Designing a minibinder for the SNT2 BAH domain

The BAH domain of the Saccharomyces cerevisiae E3 ubiquitin-protein ligase SNT2 presents a chemically mixed site, where aromatic and aliphatic side chains lie among charged groups. A binder must cover the greasy patches without stranding their polar neighbours away from water.

Target sequence: VLLSANDTIYMISEPAGEPYYVGRVVNFVSKPEFSNTIHEAIKTTSVFPAKFFQVRMNWFYRPRDIQEHVNTFNPRLVYASLHQDICPISSYRGKCSIFHKDEVFDVLPNEKECIIRPNIFYFDELFDRYTLKYYKVY

Starting 93-residue binder: RRPIFSEDDNTVSKIEFDLLLLLQAKVLFEANANMTPEQRAAREARESRRPRAHRDEEGEWPGELTLEELRELLRAALETGDPEDEAIRRRYQ

Computed backbone of the complex, before any changes:
Amino acid sequence: VLLSANDTIYMISEPAGEPYYVGRVVNFVSKPEFSNTIHEAIKTTSVFPAKFFQVRMNWFYRPRDIQEHVNTFNPRLVYASLHQDICPISSYRGKCSIFHKDEVFDVLPNEKECIIRPNIFYFDELFDRYTLKYYKVY
Amino acid sequence: RRPIFSEDDNTVSKIEFDLLLLLQAKVLFEANANMTPEQRAAREARESRRPRAHRDEEGEWPGELTLEELRELLRAALETGDPEDEAIRRRYQ
């Protein structure tokens, strides 16, 4: 699979049966055990096998990730965050789209497409997991 | 059309969000470079688990900052130098 910075992707979740995690690729990080090998490969090629790299992810939270008692179910609503983790590329499970709420209808031809497209998410708030504060995003 | 910093502390612009995200990545990269072997082993064990909002090993992961802390760092960097990421990075070295 080909991944680039700013791609929005699914990652495998645990335990089994939970919805995939949703996030944005920030960049790629070489694995420490391969740093010398990668250094030499960079000199000879610009395409590298996935096994030498990990992906730095910025997570978007589902409402259930923040609150255990969700009053309404909205499968397309997510929350932005500054939360980042380094993950194995093997956890990748597919591409999705994440739009700001004000922009979601700019990229879809009609409301019906927004409803029936399961891989489209939108947000208008950022949640800080340390302070538990929500910030309105514009 | 919008300024980088929002009009009040309870909002964040899309531009500011992107800048804070990149700054957090830099902060985490530098924290990772300064890790002891014990800290690195703990982080690697955590990475084999799963990312979730409330399953974070808060307090065990040095370097990650709150939005307010990152906002303060970003403001200071922009006031003292060229706003480009490369210039900001050099000033923190």

All structures and binding outcomes here are computed, not measured. Each design is made from the incumbent, the best binder so far. Residues belong to the binder unless assigned to the target.

1. Problem: N10 forms a backbone hydrogen bond with target K136, helical Q24 rests on target Q84, and loop residue D56 pairs with target R129. How does N10D/Q24R/D56P stack up against the incumbent on binding?

Solution: Far behind it, by prediction. The binder cannot be placed reliably, so contacts cannot explain the loss or single out a substitution.

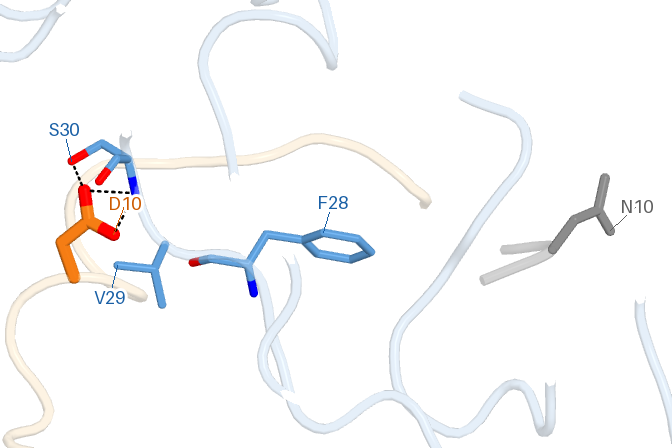
N10D near target F28, V29 and S30, with the old binder overlaid on the new pose (old side chain gray, new orange, target residues blue). The close-ups each come from a single predicted structure, whose polar contacts are dashed; the text goes by what most predictions agree on, which may be fewer bonds.

2. Problem: K14, in the first helix, touches target H100 and Y138 and forms a salt bridge with target E103; D56 pairs with target R129. Is K14V/D56Y expected to increase affinity?

Solution: No; no change is expected. V14 keeps the backbone hydrogen bond to target Y138, and Y56 leans on target Y130. Both salt bridges go, suggesting that they are dispensable or that new contacts compensate.

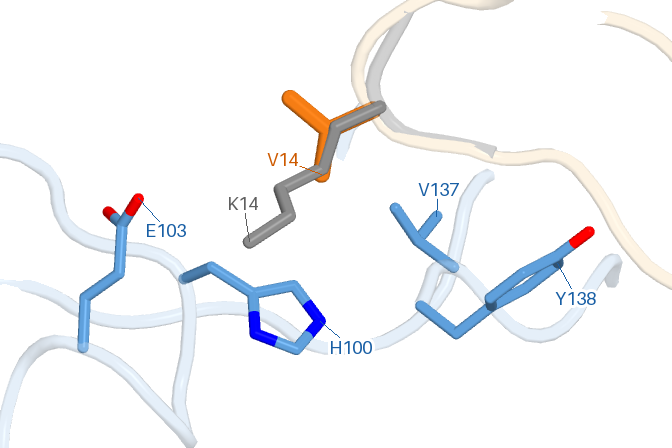
K14V with target H100, E103, V137 and Y138.

3. Problem: K14 pairs with target E103, loop residue A53 grazes target Y61 and D65, and L67, in the third helix, nestles against target L82, L126 and Y135. Does K14M/A53V/L67Y bind less well than the incumbent?

Solution: Yes, slightly less well, as modelled. M14 meets target H100, F123 and V137, V53 meets target Y61 and D65, and Y67 loses target L126. Tyrosine may fit the leucine's niche poorly, though its effect is not isolated.

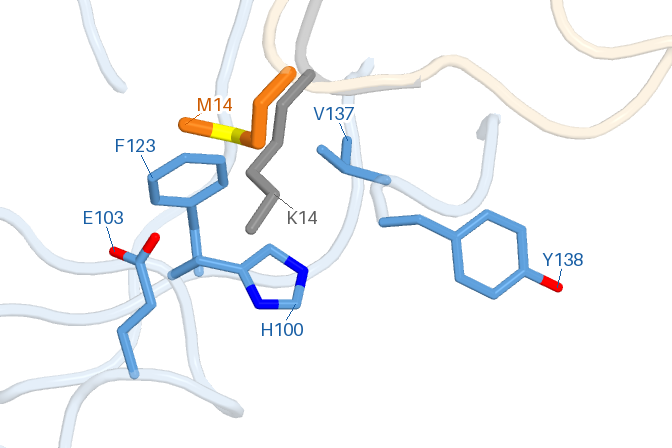
K14M with target H100, E103, F123, V137 and Y138.

4. Problem: F17, in the first helix, lies against target F60, A80, L82 and L126, while D56 pairs with target R129. Say whether F17I/D56Y hurts or helps binding.

Solution: Neither, in the prediction. I17 touches target L126 and V137, and Y56 finds no lasting partner. A new salt bridge from E47 to target R129 may offset the losses.

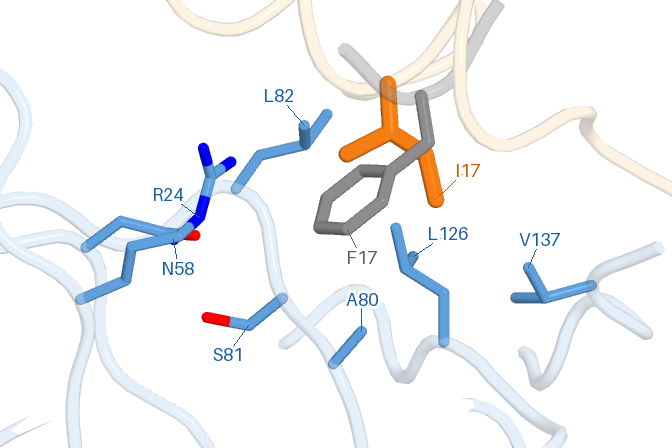
F17I with target A80, L82, L126 and V137.

5. Problem: Loop residue R50 touches target Y21 and pairs with target E14; helical E68 hydrogen-bonds to target Y135. Give a verdict on R50P/E68A: tighter, looser, or same binding?

Solution: About the same, as computed. P50 lies against target Y21 and W59, its backbone bonding to the former, while A68 scarcely reaches target Y135. Ring packing perhaps replaces the lost polar contacts.

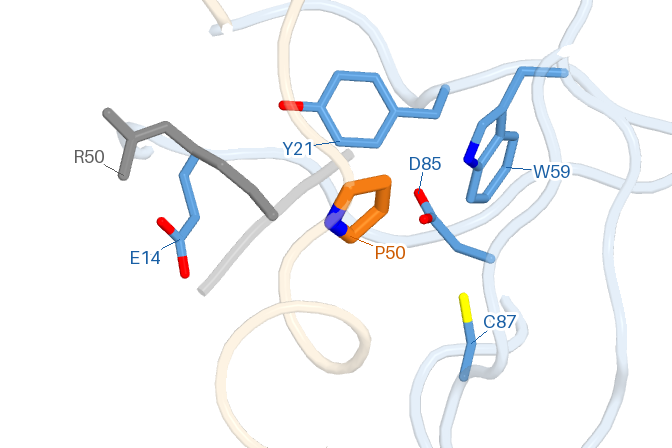
R50P with target E14, Y21 and W59.

6. Problem: A53 grazes target Y61 and D65, loop residue E64 bonds to target R129 and Y130, and L67 contacts target L82, L126 and Y135. Compare A53M/E64F/L67W with the incumbent: which binds more tightly?

Solution: The incumbent, by a large predicted margin. M53 reaches target D65 through E68, F64 retains only packing against target Y130, and W67 keeps the leucine's neighbours. Losing the polar bonds of E64, or crowding at 53 or 67, could be responsible.

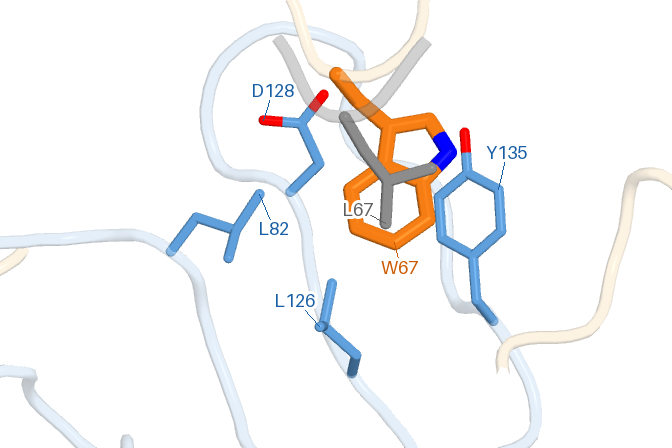
L67W with target L82, L126, D128 and Y135.

7. Problem: Loop residues R55 and W61 have no consistent target partner, and D56 pairs with target R129. How does R55P/D56P/W61A stack up against the incumbent?

Solution: Slightly ahead in predicted binding, making it the new incumbent. Both prolines rest on target R129, P56 also meets target Y130, and A61 only brushes these residues. The prolines may stiffen the loop in a useful shape. D56P also appears in design 1, so its companions probably matter.

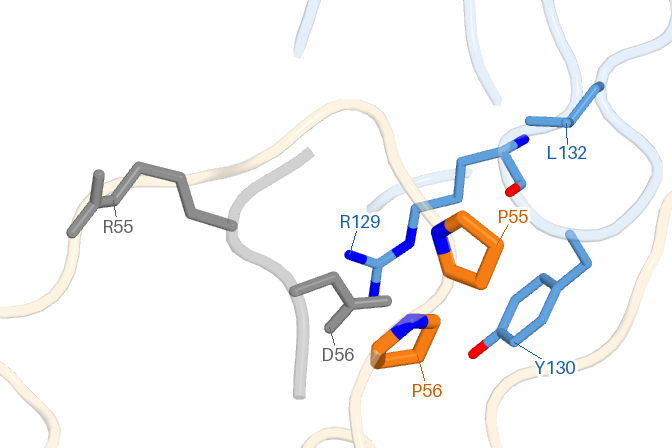
D56P and R55P with target R129, Y130 and L132.

8. Problem: Strand residue S13 touches target Y138, helical L28 touches target Q84, and loop residue P51 sits against target Y21 and W59. Is S13M/L28Q/P51W expected to increase affinity?

Solution: No; a large decrease is expected. No dependable binding arrangement emerges. Replacing compact, rigid proline with bulky tryptophan might disrupt the loop, but either other substitution could contribute.

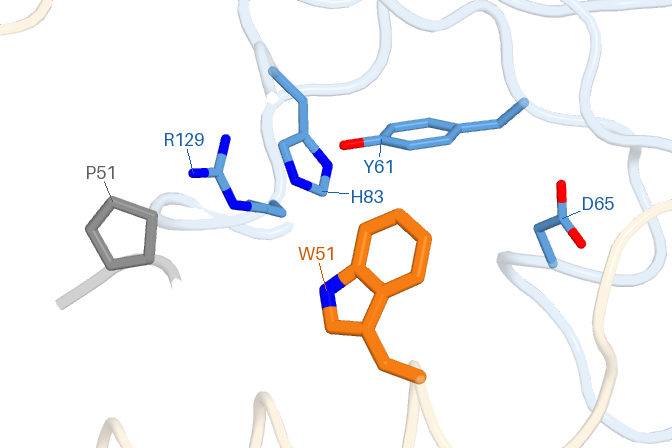
P51W near target Y61, D65, H83 and R129, with the old binder overlaid on the new pose.

9. Problem: Strand residue V12 pairs its backbone with target K136 and Y138, helical E30 has no stable target contact, and A53 now touches target Y61, D65 and I66. Does V12I/E30L/A53R bind less well than the incumbent?

Solution: No, about as well, by prediction. I12 preserves the pairing, L30 stays unengaged, and R53 forms a salt bridge with target D65 amid aromatic rings. The cost of stripping water from arginine may cancel the added contacts.

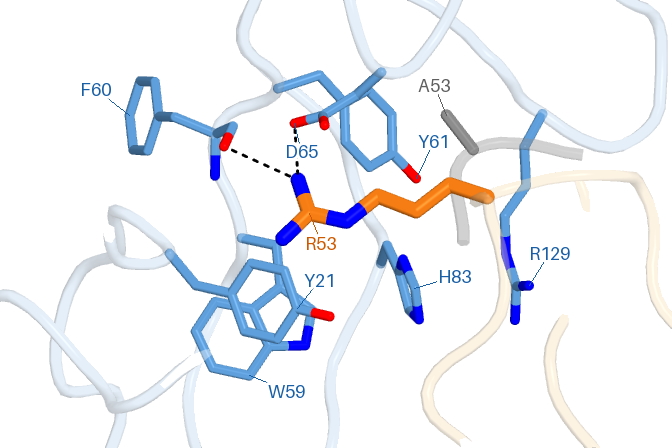
A53R with target Y21, W59, F60, Y61 and D65.

10. Problem: Helical L20 touches target L82, R40 in the second helix has no regular target partner, and A61 skims target R129 and Y130. Say whether L20V/R40M/A61Y hurts or helps binding.

Solution: Neither, as modelled. V20 nearly loses target L82, M40 remains unengaged, and Y61 makes only glancing contact. These positions seem peripheral enough to tolerate the changes.

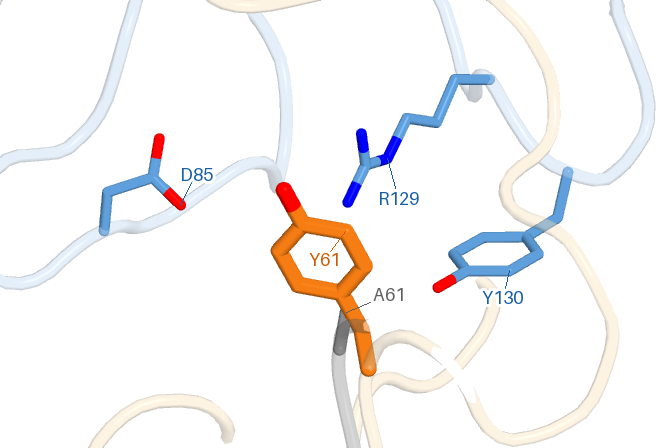
A61Y with target D85, R129 and Y130.

11. Problem: Loop residue N10 hydrogen-bonds to target K133 and K136, while helical A25 hovers near target V26, N27 and R56. Give a verdict on N10W/A25D: tighter, looser, or same?

Solution: Much the same predicted binding. W10 keeps the backbone bond to target K136 and leans on target K133. D25 bonds to target N27 and pairs with target R56, but lost packing by S6, T11 and S13 may offset this.

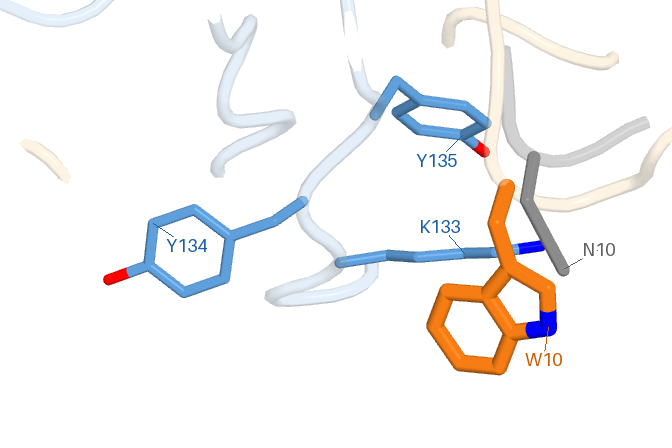
N10W with target K133, Y134 and Y135.

12. Problem: In the first helix, L21 touches target V26, N58, L82 and Q84, and N32 just reaches target I86. Compare L21T/N32E with the incumbent: which binds more tightly?

Solution: The variant is predicted to, and it becomes the incumbent. T21 hydrogen-bonds to target R24 while retaining contact with target N58 and Q84, and E32 forms a salt bridge with target R56. Both plausibly suit this polar, basic patch, but neither is tested alone.

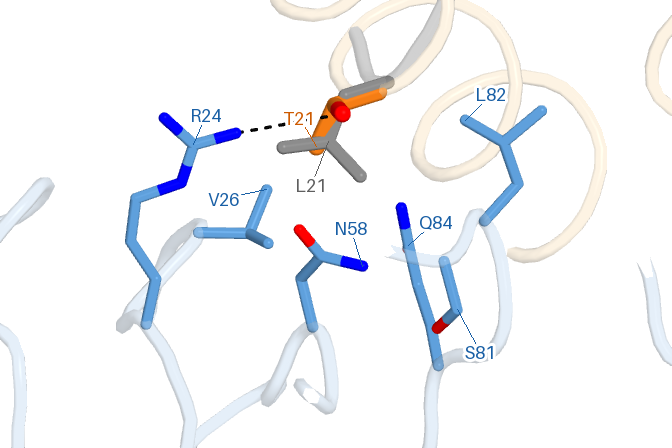
L21T with target R24, V26, N58, L82 and Q84.

13. Problem: Loop residue E47 has no persistent target contact, and H54 only brushes target R129. How does E47Q/H54G stack up against the incumbent?

Solution: Roughly level, as computed. Q47 settles against target I86, and G54 still hardly reaches target R129. Neither original side chain appears to contribute much here.

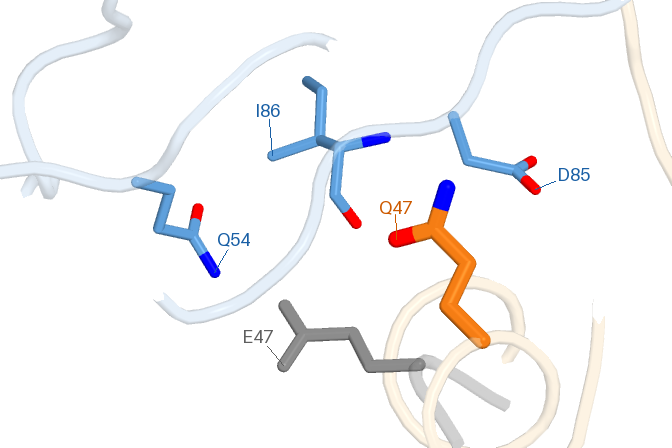
E47Q with target Q54, D85 and I86.

14. Problem: Loop residues R50 and T66 rest on target Y21 and Y130, respectively. Is R50G/T66P expected to increase affinity?

Solution: Yes, a slight increase is expected, and both substitutions are kept. The G50 backbone hydrogen-bonds to target D85, P66 stays against target Y130, and P51 gains target Y61 and D65. Glycine may let the loop turn closer while proline steadies its far end.

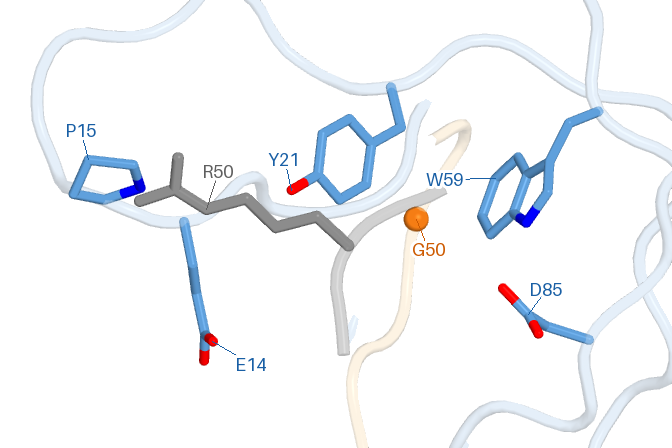
R50G with target E14, Y21, W59 and D85.

The best binder overall is design 14, which differs from the start by L21T/N32E/R50G/R55P/D56P/W61A/T66P. Its predicted binding is far better than the start's, with moderate confidence in the modelled interface.

Final sequence: RRPIFSEDDNTVSKIEFDLLTLLQAKVLFEAEANMTPEQRAAREARESRGPRAHPPEEGEAPGELPLEELRELLRAALETGDPEDEAIRRRYQ

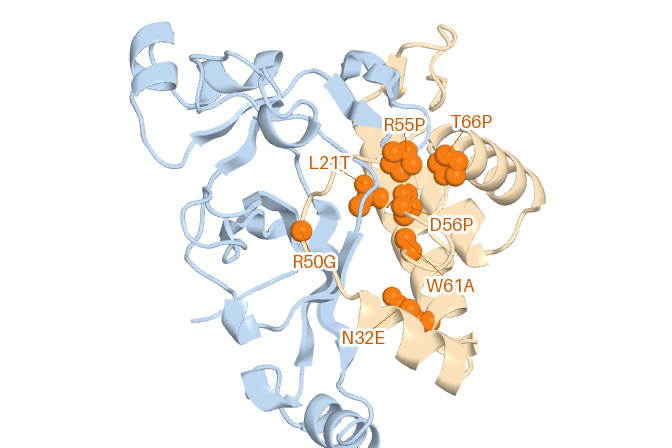
The final complex, with the target pale blue, the binder pale orange and side chains that differ from the start as orange spheres.

The predictions favor a binder whose backbone at 10, 12 and 14 pairs with target K136 and Y138, with some freedom in those side chains. Hydrophobic residues at 17 and 67 cover target L82 and L126. Acids at 18, 32 and 64 meet target R24, R56 and R129, respectively, and a small polar residue at 21 sits by target N58. In the long loop, the favored combination is glycine at 50 with prolines at 51, 55, 56 and 66, several lying against target aromatic rings.

The predictions argue for caution with aromatics at 51, 64 or 67 and with the N10D/Q24R pair, although these appear only alongside other substitutions. Avoid relying on extra salt bridges alone: the designs adding them at 25 and 53 show no predicted gain.